Q: A glycine, with no side chain to cover its backbone, ends an alanine-rich helical stretch in this site. The target is an Asp23/Gls24 family envelope stress response protein from a Dermatophilaceae bacterium, and the binder is a nanobody.

Target: MTRELPSAETVDVIRAAVLGVPGVAGLHAGAYGEAATHFPGRSVPGVQVRPEGASVHLVLAWGAPAEATASEVRAVVSRITDRPVDVVIEDVAGPAGPMMGEDSGP

Starting nanobody: QVQLVESGGGLVQPGGSLRLSCAASGSISSINSMGWYRQAPGEQRESVASMFSSGKLDYADSVKGRFTISRDNAKNTVALQMNSLKPEDTAVYYCHALSITASGVNQYWGQGTQVTVSS

Predicted starting complex, target first:
């Protein structure tokens, strides 16, 4: 058993927790794709877990309160990991209607 | 003590459809998300589809346009409609729920249902 690498489960749980916060429109890999965790055959944008801390890079929903949303994200991630948690708002989604991001699905 | 129970798996030919269903045996407080993961032999378990308490739906890129997650209000269950199935969709599919409370995070997993796509 090794604890040196972030587990896929921990990263996936953090991703799910963040996406459940109402003010979060999505996760963001950073301007150059630098903010992601890579596993064989897939990547998780916007979530990084290191021994010294976890970071979340998100897209804020239009009209959402930035500080309150970041605080809630920090709080939910802190329920998952004891590491210090950084939250970075990379972008703000456009208003309702055609989002600049993806459909939620069919 | 809460258990998630999957149903609907089976053997189907390529191009076919299956509908998976997941029910909880009791109440789960403060649900953050419910959804589906899958794991093929020798591979990592991966997220397939999730329904978040925020209203957001999320799908793996490999299943977008083919799979649809929905809630069955009559039974308070979550379902996964899988269309245009391919051999690479062959895996054990697990229902998953994530609960986040002030005291911590709880994950709930079903025992899994096998989906096999083969001619």
């Amino acid at each position: 058993m090794t604890r040196e690498l972030p587990s896929a489960e921990t990263v996936d749980v953090i991703r799910a927790a963040v996406l459940g916060v109402p003010g979060v429109a999505g996760l963001h890999a950073g301007a150059y794709g630098e903010a992601a965790t890579h596993f064989p055959g897939r990547s998780v944008p916007g979530v990084q877990v290191r021994p010294e801390g976890a970071s979340v890079h998100l897209v804020l929903a239009w009209g959402a309160p930035a500080e309150a949303t970041a605080s809630e994200v920090r709080a939910v991630v802190s329920r998952i990991t004891d590491r210090p948690v950084d939250v970075v708002i990379e972008d703000v989604a456009g208003p309702a209607g055609p989002m600049m991001g993806e459909d939620s699905g069919p | 003590q809460v258990q998630l129970v999957e149903s609907g798996g089976g053997l189907v030919q390529p191009g076919g459809s299956l509908r998976l269903s997941c029910a909880a045996s009791g109440s789960i407080s403060s649900i953050n998300s419910m959804g589906w993961y899958r794991q093929a032999p020798g591979e990592q378990r991966e997220s397939v589809a999730s329904m978040f308490s925020s209203g957001k739906l999320d799908y793996a890129d490999s299943v977008k346009g083919r799979f649809t997650i929905s809630r069955d209000n009559a039974k308070n269950t979550v379902a996964l409609q899988m269309n245009s199935l391919k051999p690479e969709d062959t895996a054990v599919y697990y229902c998953h729920a994530l609960s986040i409370t002030a005291s911590g995070v709880n994950q709930y997993w079903g025992q899994g249902t096998q989906v096999t796509v083969s001619s």

How do they meet?

A: Every structure here, and every rise or fall in binding, is a computed estimate rather than a measurement. The nanobody's three binding loops, CDR1 to CDR3, cover two helical stretches of the target, one running from E9 to that glycine, G20, and the other bearing V76, R79 and I80. Numbering is sequential along each chain, with no antibody scheme.

Q: The first design combines F52L and L57V in CDR2. F52 rests on target A16, L19 and G20, while L57 has no steady contact. Is it an upgrade or a downgrade?

A: A large predicted downgrade, with no reliable placement on the target. Leucine may cover this shallow patch less well than a flat ring, though L57V could contribute. The starting nanobody remains the parent sequence, the best so far and the base for further mutations.

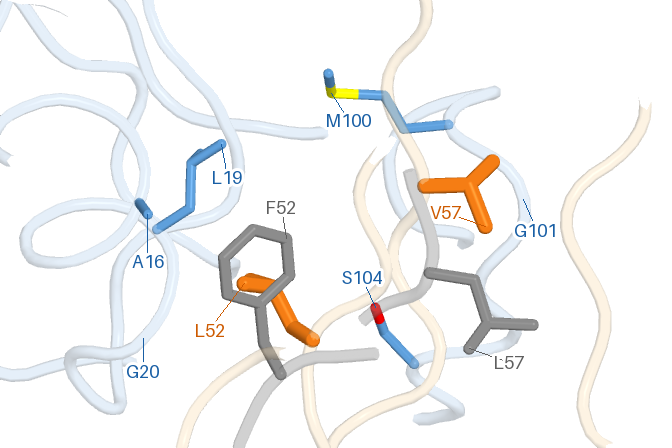
F52L and L57V with target A16, L19 and G20, showing old side chains in gray, new ones in orange and target residues in blue. Dashes in these pictures mark polar contacts in a single prediction; the text goes by what most predictions agree on, which may be fewer bonds.

Q: In CDR3, I100 lies against target A17, V76 and R79, and G104 grazes R79. Would you label I100N with G104R a gain, a loss or neutral?

A: A predicted loss. N100 hydrogen-bonds to target E72, and R104 still only grazes R79. The nanobody shifts, gaining framework contacts but giving up loop contacts with target E9, V13 and L19. The new bond may not repay the lost nonpolar packing, although neither mutation is tested alone.

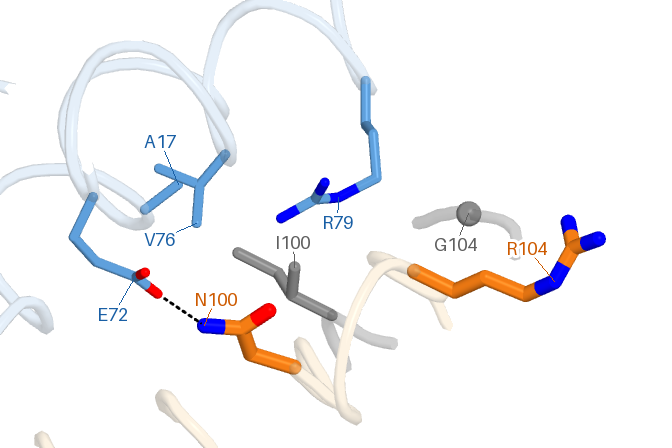
I100N and G104R with target A17, E72, V76 and R79.

Q: Suppose the parent sequence acquires F52V and Y59Q, replacing the ring on target A16, L19 and G20 and a CDR2 tyrosine with no regular partner. Which way would binding move?

A: Sharply downward, in the prediction. No dependable complex emerges. Valine is plausibly too short to stand in for the ring, but Y59Q may share the blame.

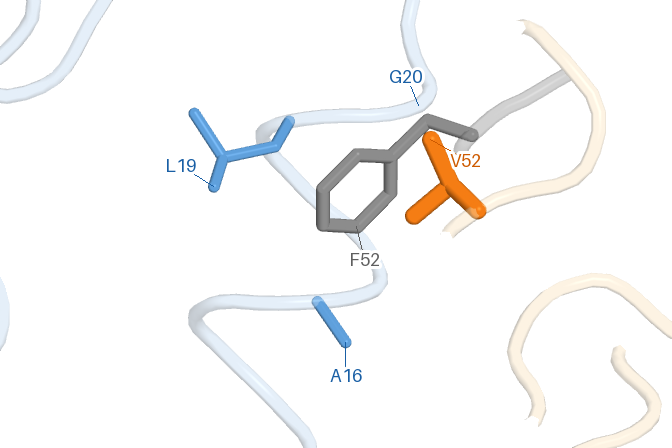
F52V with target A16, L19 and G20.

Q: N32 in CDR1 hydrogen-bonds to the backbone of target A16. In CDR3, the T101 backbone bonds to target R79, and Q107 bonds to target E9 while touching V13. Is binding lost with N32K, T101S and Q107N?

A: Yes, predicted binding declines steeply. With three contacting residues changed and no trustworthy pose, the cause cannot be assigned.

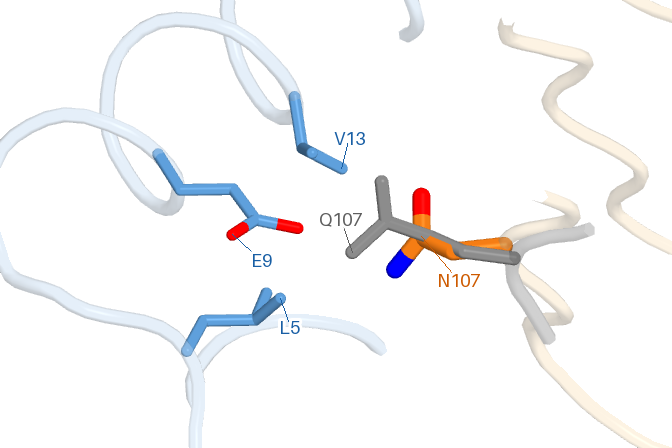
Q107N with target L5, E9 and V13.

Q: Is L57T with G104S an upgrade or a downgrade? L57 has no lasting hold on the target, and G104 only brushes target R79.

A: A predicted upgrade, and this becomes the parent sequence. Neither new residue adds a contact, but the pose shifts. Binder N32 now bonds to the backbone of target A17 and lies against G20, and framework Y37 meets target V13. Binder K56 leaves target L19, and Q107 loses its bond to target E9. The benefit seems indirect, perhaps through loop shape.

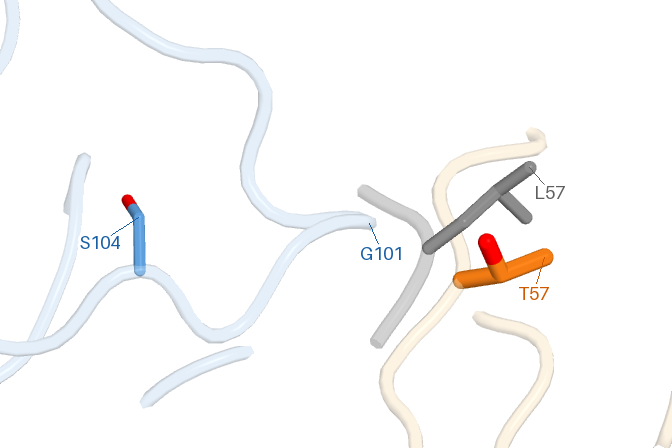
L57T with the target's own G101 and S104.

Q: S50 in CDR2 makes faint contact with target A16. Is S50R a gain, a loss or neutral?

A: A computed loss. R50 does settle against A16, but the newly acquired contacts of binder N32 and Y37 disappear. Accommodating a long, charged side chain there may nudge the rest of the nanobody out of place.

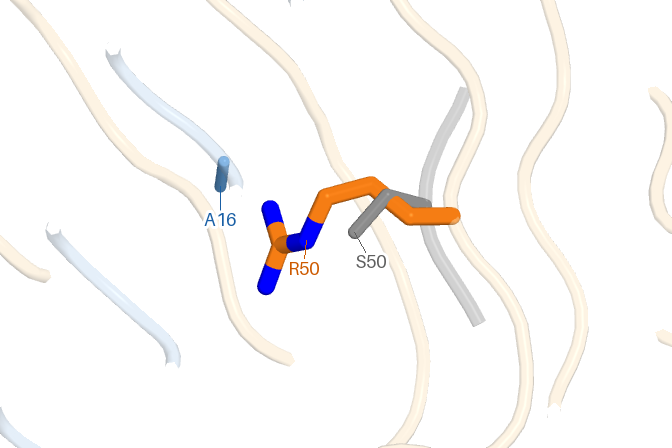
S50R with target A16.

Q: F52 covers target A16, L19 and G20. In CDR3, the S103 backbone bonds to target R79, which binder S104 skims. Where would F52V, S103K and S104V move binding?

A: Far downward, as modelled. V52 keeps L19 and G20 but no longer reaches A16, and binder N32 loses its bond to target A17 and its packing on G20. K103 and V104 meet R79 as their predecessors do, so suspicion falls on the missing ring, without proof.

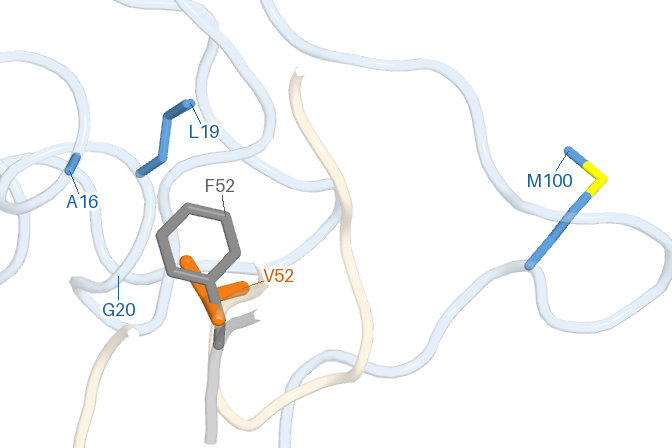
F52V with target A16, L19, G20 and M100.

Q: Is binding lost with S33L, S50D and I100D? S33 in CDR1 and S50 both just reach target A16, while I100 sits on target A17 and V76.

A: Yes, a large decline is predicted. L33 presses on A16, D50 stays marginal, and D100 forms a salt bridge with target R79. The backbone bond to R79 passes from binder S103 to T101, and N32 loosens from target A17 and G20. A charge may be a poor exchange for nonpolar cover at position 100, though any of the three could be responsible.

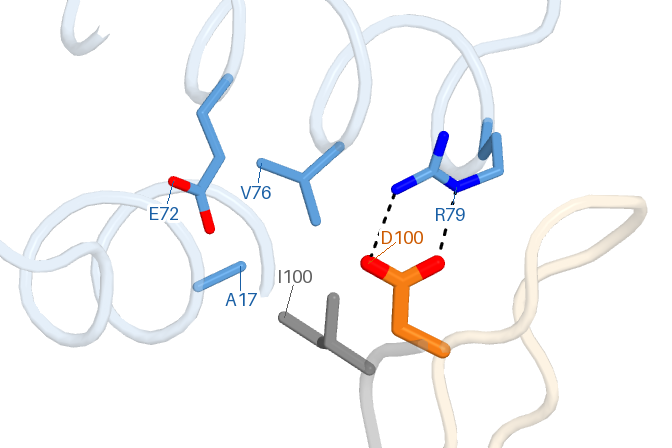
I100D with target A17, E72, V76 and R79.

Q: N32 hydrogen-bonds to the backbones of target A17 and G20 and rests against G20. Is N32R an upgrade or a downgrade?

A: A computed upgrade, and it joins the parent sequence. R32 keeps the bond and packing at G20 and adds a salt bridge to target E72, although it and binder I100 both let go of A17. Arginine seems long enough to lie across the exposed glycine and still bring its positive charge to the glutamate.

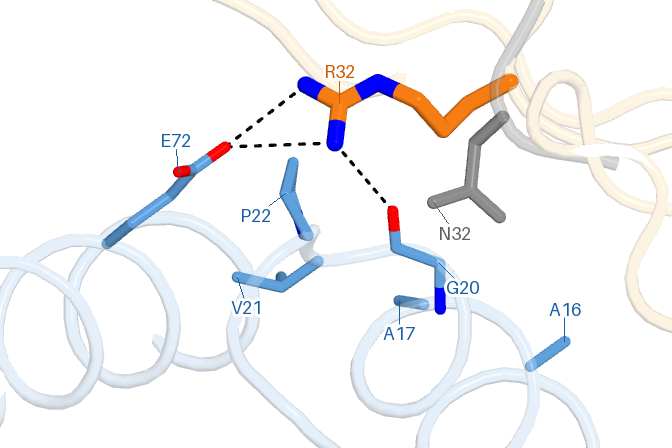
N32R with target A16, A17, G20, V21, P22 and E72.

Q: In CDR3, T101 now hardly touches target R79, while V105 nestles against target V76, R79 and I80. How would you label T101L with V105Y: gain, loss or neutral?

A: A loss, by prediction. L101 has no steady partner. Y105 bonds to target E72, lies on A75, V76 and R79, and bonds to R79 through its backbone, but leaves I80. Binder I100 also loses V76, and A102 its backbone bond to R79. The bulky ring may win its contacts at its neighbors' expense.

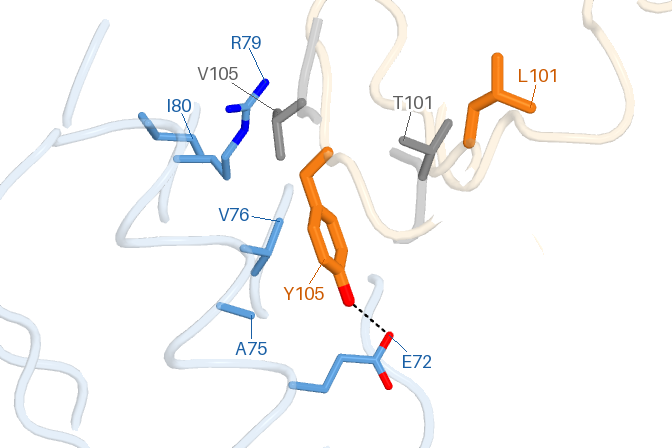
V105Y and T101L with target E72, A75, V76, R79 and I80.

Q: R32 holds target G20 and E72, T57 has no stable contact, and the A102 backbone bonds to target R79. If the parent sequence takes R32N, T57L and A102P, where does binding go?

A: It is expected to fall a long way. N32 only brushes G20, the salt bridge is gone, and P102 loses the bond to R79, though binder I100 regains target A17. Proline restricts the backbone and lacks an amide hydrogen, so it may compound the loss of arginine.

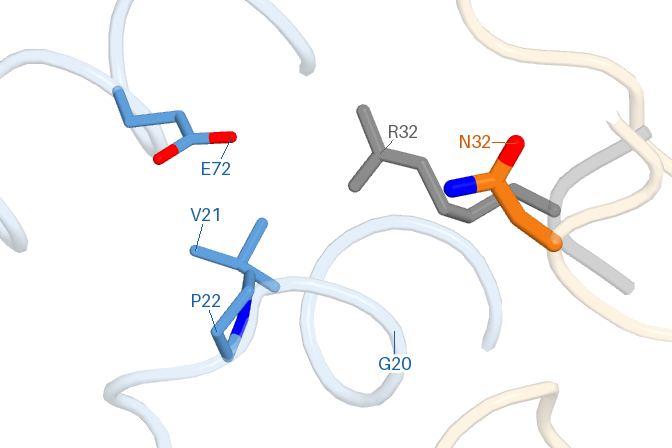
R32N with target G20, V21, P22 and E72.

Q: Is binding lost with R32G alone, at the position that spans target G20 and E72?

A: Yes, modelled binding drops heavily. G32 scarcely meets G20 and cannot pair with E72. Binder D58, I100 and A102 also lose contacts with target L19, V76 and R79, respectively. This mutation isolates the arginine's importance and suggests that it steadies the wider interface.

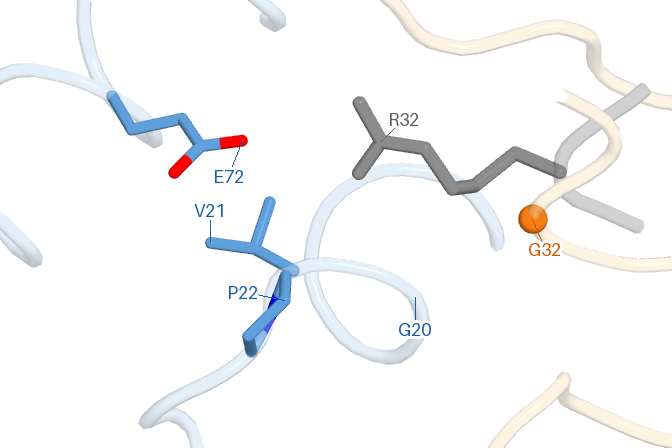
R32G with target G20, V21, P22 and E72.

Q: Q107 in CDR3 leans on target V13. Is Q107R an upgrade or a downgrade?

A: A severe downgrade in predicted binding. Target E9 is nearby, yet no convincing complex forms. Arginine may fit badly beside V13, but there are no reliable contacts to explain the result.

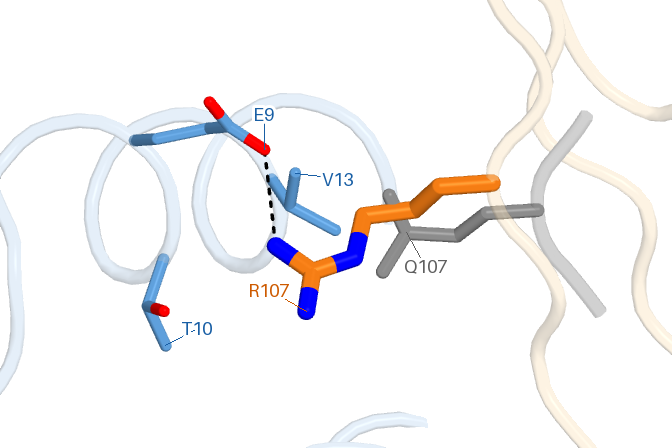
Q107R with target E9, T10 and V13.

Q: R32 pairs with target E72 and covers G20, while D58 in CDR2 pairs with target R15 and touches L19. Is R32F with D58Q a gain, a loss or neutral?

A: A large computed loss, with the nanobody's placement uncertain. Neither replacement is charged, so the forfeit of both salt bridges is a likely reason, though their shares cannot be separated.

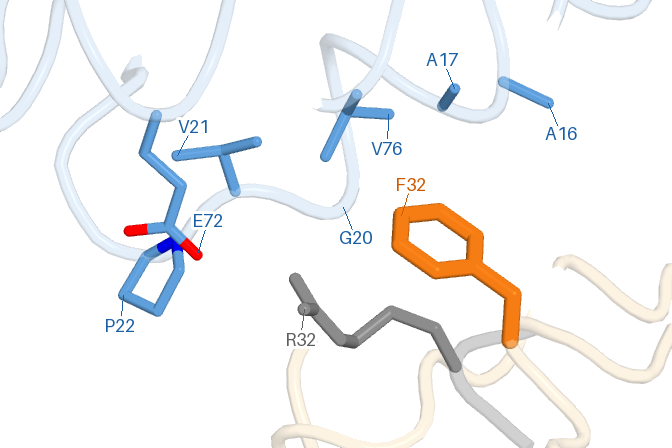
R32F with target A16, A17, G20, P22, E72 and V76.

Q: In CDR3, L98 sits on target A17, while T101 and S103 skim target R79. Which direction would binding take with L98Y, T101I and S103G?

A: Steeply downward, the prediction says, and no credible pose remains. Tyrosine may be too large against the helix, and glycine may loosen the loop.

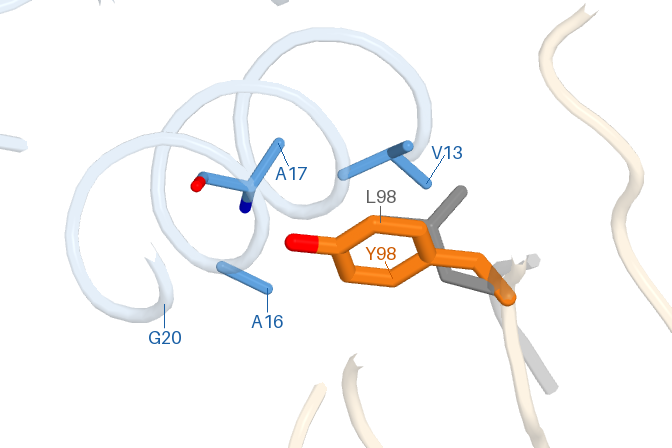
L98Y with target V13, A16, A17 and G20.

Q: Is binding lost with just L98S, changing that same leucine on target A17?

A: Yes, computed binding falls greatly, again without a dependable pose. The leucine itself matters, probably because it shields a nonpolar patch that small, polar serine cannot cover.

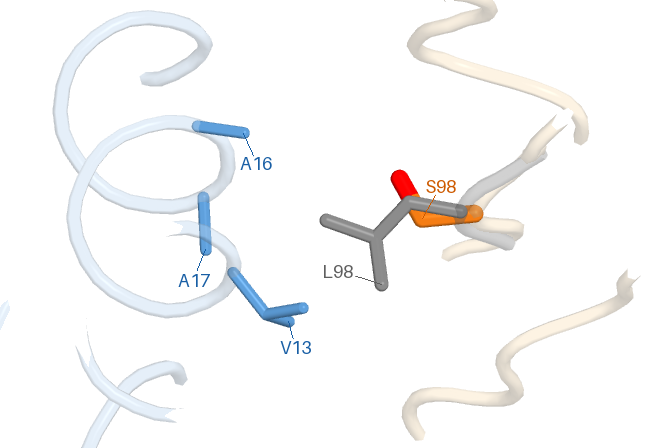
L98S laid onto the parent sequence's pose, with target V13, A16 and A17.

Q: S33 and S50 lightly touch target A16, and S53 in CDR2 has no consistent partner. Is the design with S33T, S50N and S53N an upgrade or a downgrade?

A: A predicted upgrade, and all three carry forward. T33 grazes target A16 and G20, N50 grazes A16, and N53 still lacks a partner, while binder D58 slips off target L19. These contacts do not explain the gain.

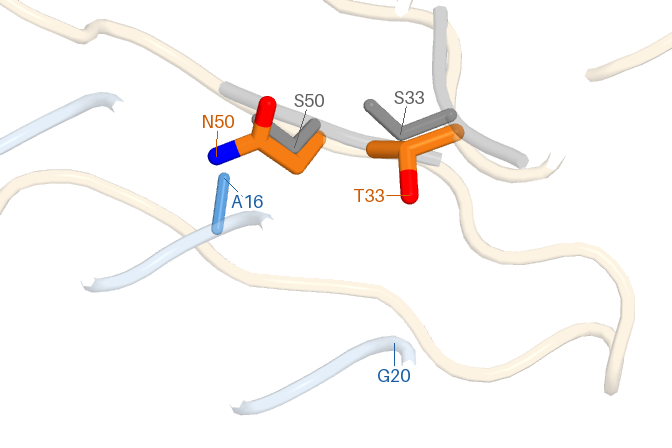
S33T and S50N with target A16 and G20.

Q: Which design is best overall?

A: That last one, which is predicted to bind far better than the start and has a confidently modelled interface. It carries N32R, S33T, S50N, S53N, L57T and G104S.

Final nanobody: QVQLVESGGGLVQPGGSLRLSCAASGSISSIRTMGWYRQAPGEQRESVANMFNSGKTDYADSVKGRFTISRDNAKNTVALQMNSLKPEDTAVYYCHALSITASSVNQYWGQGTQVTVSS

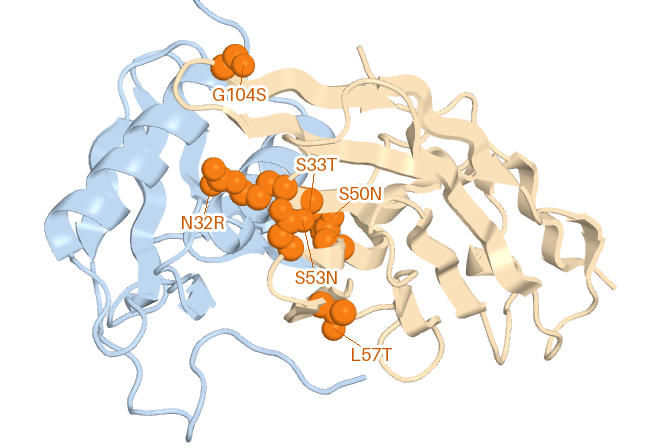
The whole final complex, with the target pale blue, the binder pale orange and side chains that differ from the start as orange spheres.

Q: What does this target want from a binder?

A: The predictions favor a closely fitted nonpolar center. That means an aromatic F52 over target A16, L19 and G20, a medium-sized L98 on target A16 and A17, and branched I100 and V105 at target V76, with V105 also reaching R79 and I80.

Around that center they favor matched charges. The best supported is R32 with target E72, while D58 pairs with target R15, and framework R45 and E46 with target E9 and R42. Binder Y37, H96 and a neutral Q107 surround target V13, and the backbones of A102 and S103 hold target R79. Modest polar residues suit binder positions 33, 50, 53, 57 and 104, although their benefits appear only in combination.

The predictions disfavor glycine at binder position 32, serine at 98, and arginine at 50 or 107. Less directly, since other mutations accompany them, they argue against shrinking F52, making I100 polar, or putting tyrosine at 98 or 105. An added contact is no guarantee of progress, as several designs gain a hydrogen bond or salt bridge, lose existing packing, and are predicted to bind worse.